Designing a minibinder against a SnoaL-like protein

A proline sits in a loop just beyond one of the target's helices, and its ring offers a small nonpolar ledge at the binding site. The target is a SnoaL-like domain-containing protein from Pseudomonadota, and the binder is a helical miniprotein of 64 residues.

Target sequence: MSEIQARSNEADGDARRIFEQWHRSVVERNLDALMALYAQDAMLETPLAYVVSAGRQDGRLHGREAIRTFFAASFAQPENGLGRWYRTDRCHASHRQVIWEYPRETPEGDQVDLVEVMDLDARGLIACHRVYWGWKGVQTLLAGLGR

Starting binder: MTERERQDLKNAFKMRFGHIPGVEKDIDDIVDNGSDDIHEVFLDLMEYFKERGHINSPDSFFRV

Predicted structure:
């Protein structure tokens, strides 16, 4: 195995480990374990950051502490069952990046498909975490904001 | 609820609503004087802001 292929395989392994540990931490609502996966200066970009951050215009949270604050609200919220729709047996990993998608609601109802992307740093920590909502999610968000 | 969990919850609601005059003290009071159950305190905070017209969105907007 070439040095390039060995380094590529190691980076993919880090990405799959992050995918597995991220989902475990969220399902268990273990905030400390979840934050340990993020770099200290990590960035999270999500439509929800625009909604839940006073005065922000770009949908970004900078730094592990801001990301912790965001997830703390989610974990304090009573469980909504979304975790049972997570697709934990499948991800796409390449070049220190992992990508996955999941429905936000059940297939029988209004389904909001999400894609999540994580870029890892050289240490295998999440440096950049981006969340993309499908059209149903955008419609839901706009309805809430357009009130 | 641990002291850290109280601070995390305060920080979360201040991130979203801290720009509103007078709210940071009310957030602190609700968390400090509320139930030891974090979910009950979360719901109390949501009701506080809903009664004052600051919440029109579904609850799940706090989660990615």
């Amino acid at each position: 195995m070439s040095e390039i292929q060995a380094r590529s395989n190691e980076a993919d392994g880090d990405a799959r480990r992050i995918f597995e540990q991220w989902h475990r931490s969220v399902v268990e609502r273990n905030l400390d374990a979840l934050m340990a996966l993020y770099a200290q200066d990590a960035m999270l970009e999500t439509p929800l950051a625009y909604v839940v951050s006073a005065g922000r215009q770009d949908g970004r949270l900078h730094g592990r502490e801001a990301i912790r604050t965001f997830f703390a609200a989610s974990f304090a919220q009573p469980e909504n069952g979304l975790g049972r729709w997570y697709r934990t047996d499948r991800c796409h990993a390449s070049h220190r990046q992992v990508i996955w998608e999941y429905p936000r609601e059940t297939p029988e109802g209004d389904q909001v498909d999400l894609v999540e992307v994580m870029d890892l740093d050289a240490r295998g920590l999440i440096a950049c975490h981006r969340v993309y909502w499908g059209w149903k999610g955008v419609q839901t968000l706009l309805a809430g904001l357009g009130r | 609820m641990t002291e850290r969990e109280r601070q995390d919850l305060k920080n979360a609601f201040k991130m979203r609503f801290g720009h509103i005059p007078g709210v940071e003290k009310d957030i602190d009071d609700i968390v400090d004087n509320g139930s030891d159950d974090i979910h009950e305190v979360f719901l109390d905070l949501m009701e506080y802001f809903k009664e004052r017209g600051h919440i029109n969105s579904p609850d799940s907007f706090f989660r990615v």

Every complex here is a computer model, and every binding outcome is a prediction drawn from those models, not a measurement. Each variant adds mutations to the template, meaning the best design so far, and is compared with it. All mutations are in the binder.

1. M15Q+R16F changes the first helix, where M15 lies against the target's V52, S53, T69 and F70 and R16 against V52. The pair is expected to hurt and is dropped. Q15 hydrogen-bonds to T69 and Q57, and F16 settles among A49, V52, L61 and F70. The backbone-to-backbone hydrogen bonds with A54 and V52 disappear, which may outweigh the new packing.

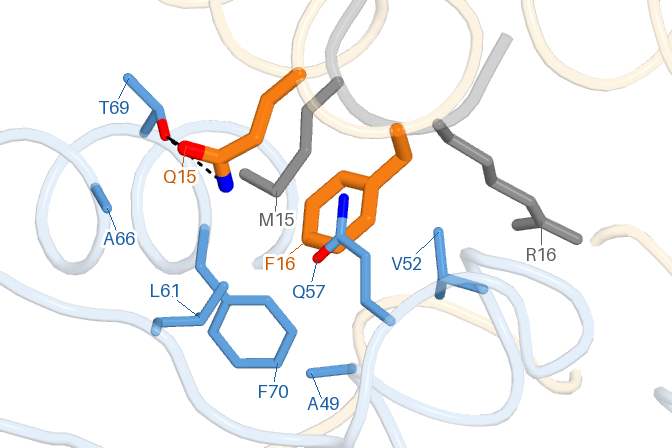
M15Q+R16F near V52, T69 and F70, with old side chains in gray, new ones in orange and target residues in blue. Dashes in these pictures mark polar contacts in a single prediction; the description keeps to bonds found in a majority of the models.

2. H39L+F42L alters the third helix. H39 hydrogen-bonds to the backbone of the target's A76, and F42 covers A76, Q77 and the proline, P78. The variant scores far below the template, and the model cannot place it reliably. Leucine lacks both histidine's hydrogen-bonding groups and phenylalanine's broad face, so either loss could be responsible.

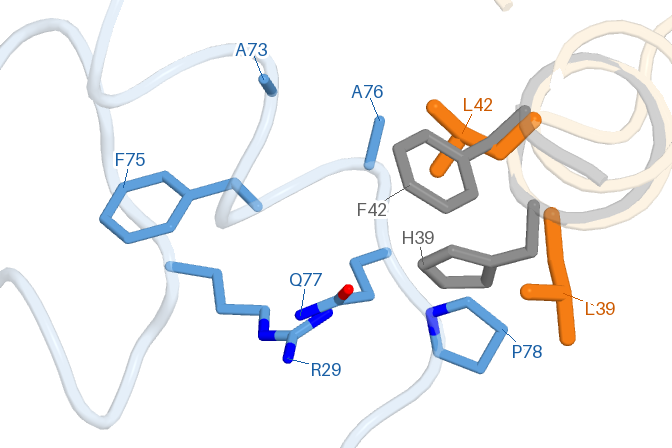
H39L+F42L laid onto the earlier pose, beside the target's A76, Q77 and P78.

3. A12I+V64E replaces a first-helix alanine touching the target's A73 and the terminal valine, which sits among T46, F70, F71 and V131. Predicted binding is far worse, with no trustworthy pose. Isoleucine may crowd a tight spot between helices, while glutamate would bring charge into a mostly nonpolar pocket.

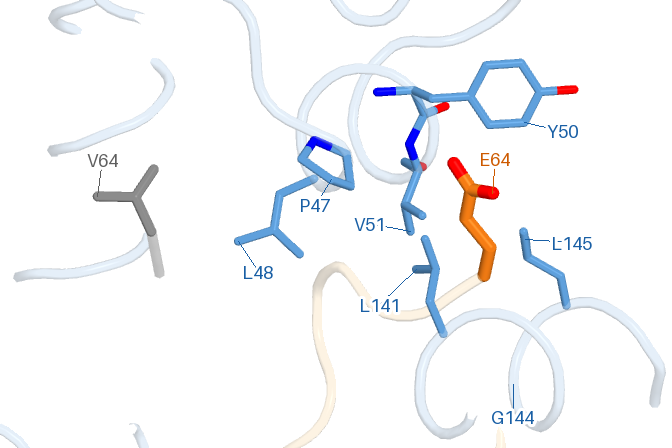
V64E laid onto the earlier pose, near the target's P47, L48, Y50 and V51.

4. D8L+S60Q changes a first-helix aspartate that forms a salt bridge with the target's R68, and a tail serine that grazes Q77. This is expected to hurt badly, and the binder's placement becomes uncertain. Losing the salt bridge is the likelier cause, though S60Q cannot be ruled out.

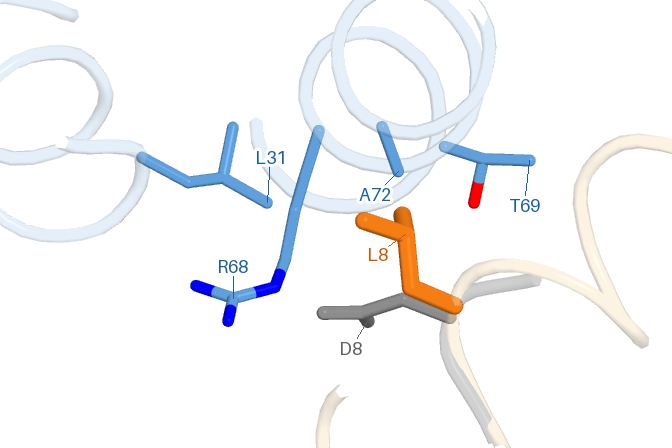
D8L laid onto the earlier pose, near the target's R68, T69 and A72.

5. R16M+L43F swaps the arginine resting on the target's V52 and the third-helix leucine resting on P78. The variant scores far below the starting design, still the template. Both new residues keep the old partners, and the backbone hydrogen bond to V52 survives, so the contacts leave the drop unexplained.

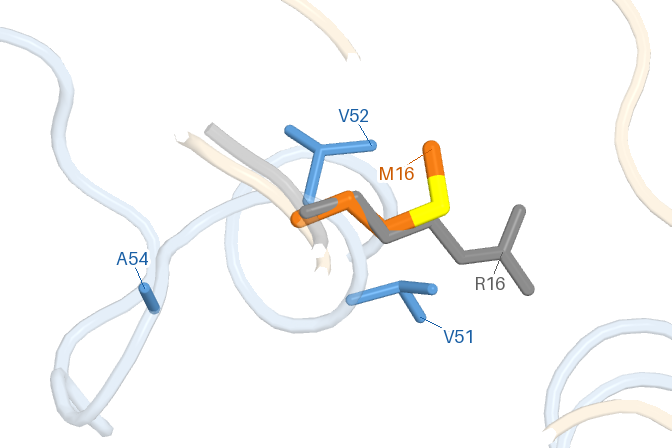
R16M beside the target's V51, V52 and A54.

6. L43W+F62W puts tryptophan in place of that same leucine and of a tail phenylalanine lying on the target's V52 and A73. It scores about level with the template and is not kept. The pose shifts: W43 stays on P78, while W62 only skims L82, R104, W133 and T140. Position 43 evidently has room for a large ring, so bulk alone is a poor explanation for variant 5.

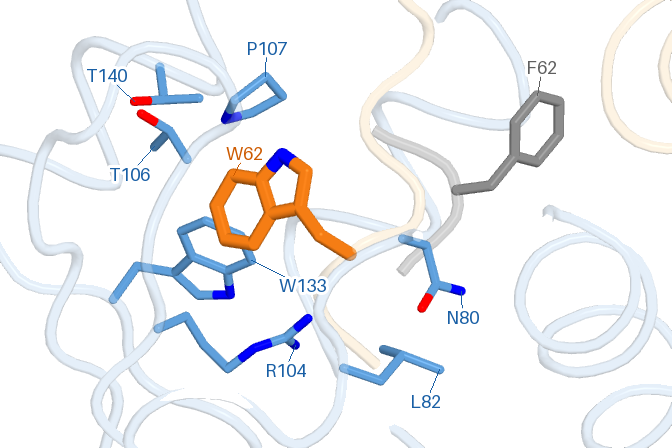
F62W near the target's L82, R104, W133 and T140, with the old binder laid onto the new pose.

7. N56K+R63Y changes two tail residues. N56 brushes the target's G144, and R63 lies against Y86 and hydrogen-bonds to it. The variant is predicted to bind better and becomes the template. K56 has no lasting partner, while Y63 nestles against L48, V52, A73 and S74. An aromatic ring plausibly suits these mostly nonpolar neighbors, although neither mutation is tested alone.

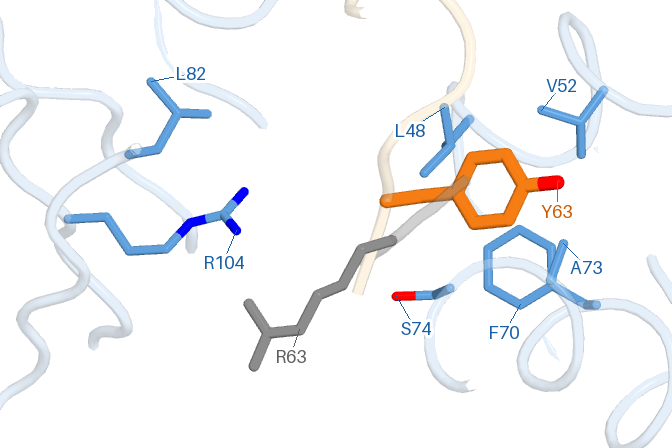
R63Y among the target's L48, V52, A73 and S74.

8. R16E+Y63W reverses the charge of the residue on the target's V52 and enlarges the ring that touches L48, V52, A73 and S74. It scores below the new template. E16 gains a salt bridge with R56 and hydrogen bonds to S53, but the binder's M15 loses its backbone bond to A54. W63 keeps L48 and otherwise turns to T106 and W133, perhaps fitting the tyrosine's spot poorly.

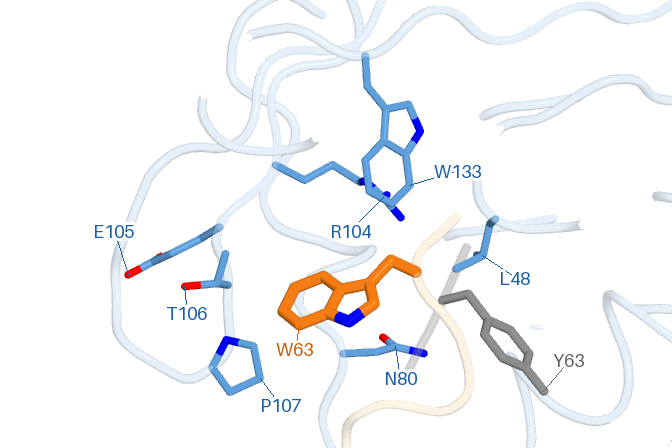
Y63W near the target's L48, T106 and W133.

9. M15Q+Y63I replaces the methionine, now on the target's S53 and T69, and the tyrosine next to L48, V52, A73 and S74. The combination is expected to hurt. Q15 keeps T69 and the backbone bond to A54 but leaves S53, and I63 lies against S74, L82 and R104. Both variants carrying M15Q fare worse, hinting that a nonpolar chain suits position 15, though losing the ring may matter as much here.

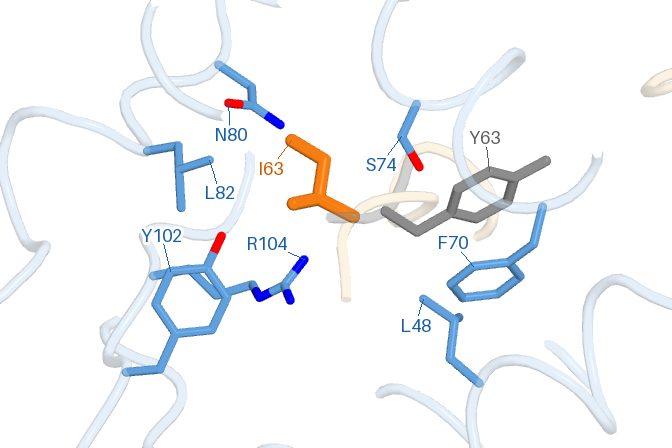
Y63I near the target's S74, L82 and R104.

10. A12S+F42Y adds a hydroxyl to the alanine on the target's A73, and another to the phenylalanine spanning A73, A76, Q77 and P78. The variant scores above the template and takes its place. S12 hydrogen-bonds to the backbone of T69 and A73, while Y42 keeps the old ring's partners. The binder's H39 also gains a hydrogen bond to the backbone of Q77, and Y63 reaches V26. Serine probably helps by adding polar bonds with little bulk, but tyrosine may share the credit.

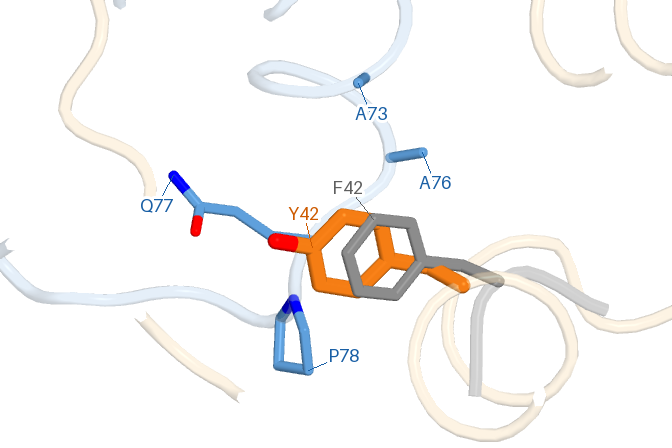
F42Y against the target's A73, A76, Q77 and P78.

11. L9F+Y42F enlarges a first-helix leucine that grazes the target's A73 and A76, and strips the hydroxyl from the ring over A73 and A76 to P78. The prediction is for worse binding. F9 meets A76 and F42 leaves A73, while in the tail F62 loses W133 and Y63 loses a hydrogen bond to R29. The hydroxyl may matter, or F9 may nudge the binder out of position.

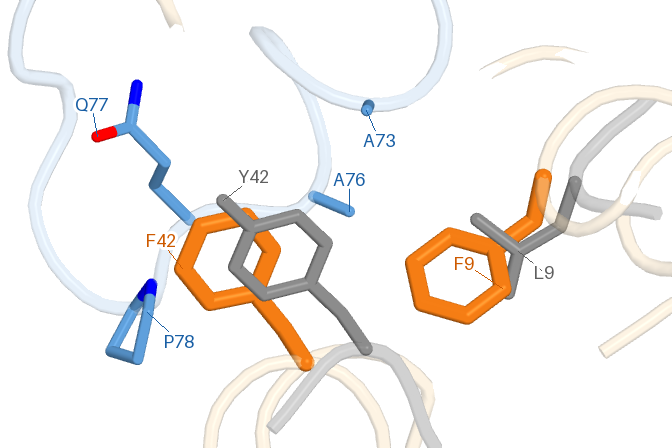
L9F+Y42F beside the target's A73, A76, Q77 and P78.

12. F61Y+V64F changes a tail phenylalanine lightly touching the target's Q77 and N80, and the terminal valine, now against W22, F71 and V131 with backbone hydrogen bonds to T46 and W133. No real change is expected, so the template stays. Y61 finds R104 and T140, and F64 rests on L48, F70 and F71. The gains seem to offset the lost bonds, suggesting that the tail can accommodate a larger nonpolar final residue.

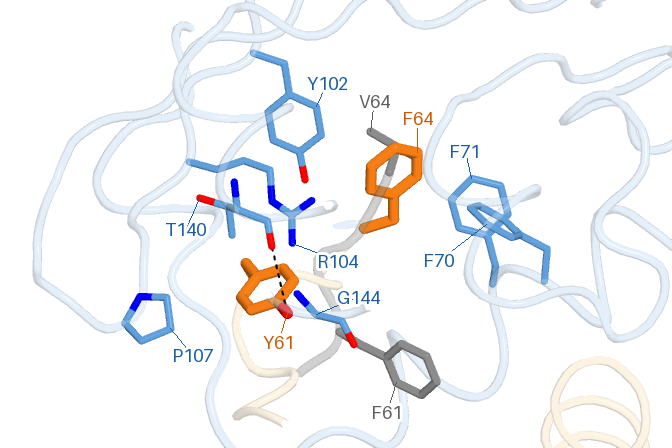
F61Y+V64F near the target's F70, F71, R104 and T140, with the old binder laid onto the new pose.

13. E51D+P58S alters a third-helix glutamate and a tail proline, neither in consistent contact with the target. The variant scores about the same and is set aside. D51 remains free and S58 just reaches T140, as fits positions that probably contribute little.

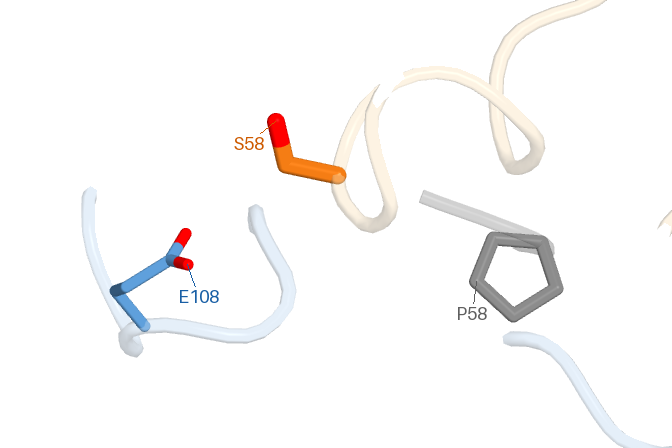
P58S and the target's E108, with the old binder laid onto the new pose.

14. Y42H+F62I shrinks the ring over the target's A73 and A76 to P78, and replaces the phenylalanine now on R104, W133 and T140. This variant is predicted to bind worse. H42 hydrogen-bonds to the backbone of A73 but no longer reaches P78. I62 touches L48, W133 and L141, and the binder's V64 loses its hold on T46 and V131. Either reduced cover of the proline or the unsettled tail could account for the result.

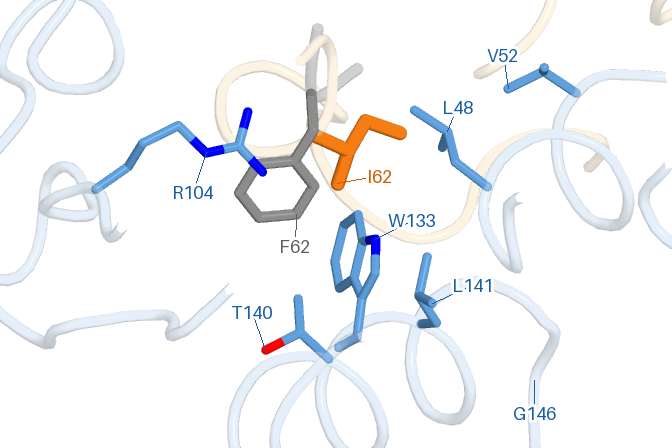
F62I near the target's L48, W133 and L141.

15. N11S+S57E changes a first-helix asparagine that skims the target's T69 and a tail serine that skims G144. Predicted binding is essentially unchanged, and neither mutation is kept. S11 still brushes T69 and E57 brushes A143, so both probably sit too far out to matter much.

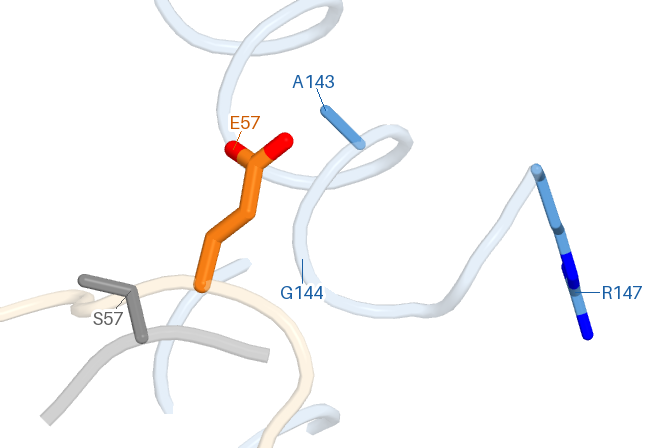
S57E near the target's A143, G144 and R147.

16. Y42W+F61H enlarges the ring over the target's A73 and A76 to P78, and replaces the phenylalanine at the edge of Q77 and N80. It scores on a par with the template, which stays. W42 keeps the tyrosine's partners and hydrogen-bonds to the backbone of A73. H61 meets P107, while the binder's V64 loses its backbone bond to W133. A large ring with a polar group seems acceptable at 42 in either form.

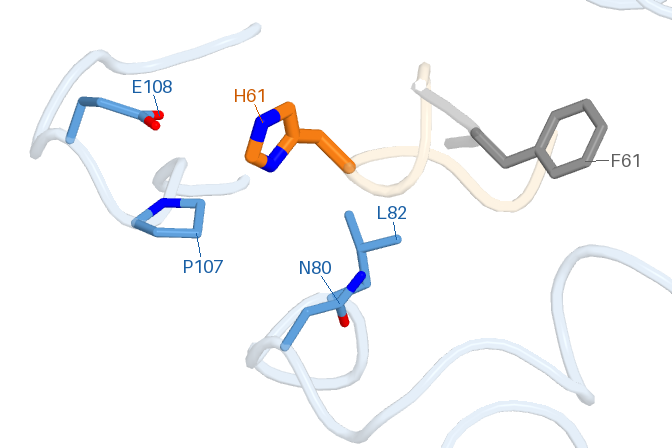
F61H near the target's N80, L82 and P107, with the old binder laid onto the new pose.

The best design is variant 10, which carries A12S+F42Y+N56K+R63Y. It scores far above the start, and its interface is modeled with confidence.

Final binder: MTERERQDLKNSFKMRFGHIPGVEKDIDDIVDNGSDDIHEVYLDLMEYFKERGHIKSPDSFFYV

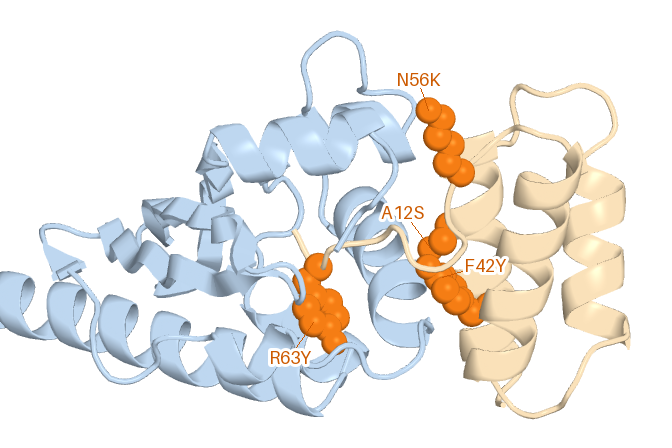
The final complex, with the target in pale blue, the binder in pale orange and the side chains that differ from the start as orange spheres.

So what does this target want? Mutations come in pairs throughout, so preferences at single positions are inferences. On the binder's first helix, the predictions favor an acid at 8 to pair with the target's R68, a small hydrogen-bond donor at 12 against T69 and A73, methionine at 15 and arginine at 16. On the third helix, they favor histidine at 39 to bond with the backbone of A76 and Q77, and tyrosine or tryptophan at 42, reaching from A73 to P78. I38 and L43 complete that patch.

In the tail, they favor an aromatic at 62 near R104 and W133, and tyrosine at 63, which ends up against V26, S74, F75 and L82 with a hydrogen bond to R29. Position 64 appears to need a nonpolar side chain near F71. Positions 11, 51, 57, 58 and 61 tolerate the changes tried.

The changes to avoid are those seen in variants with worse predicted binding, above all leucine at 8, 39 or 42, isoleucine at 12, glutamate at 64 and the R16M+L43F pair. Glutamine at 15 and the other replacements for R16 or Y63 also warrant caution.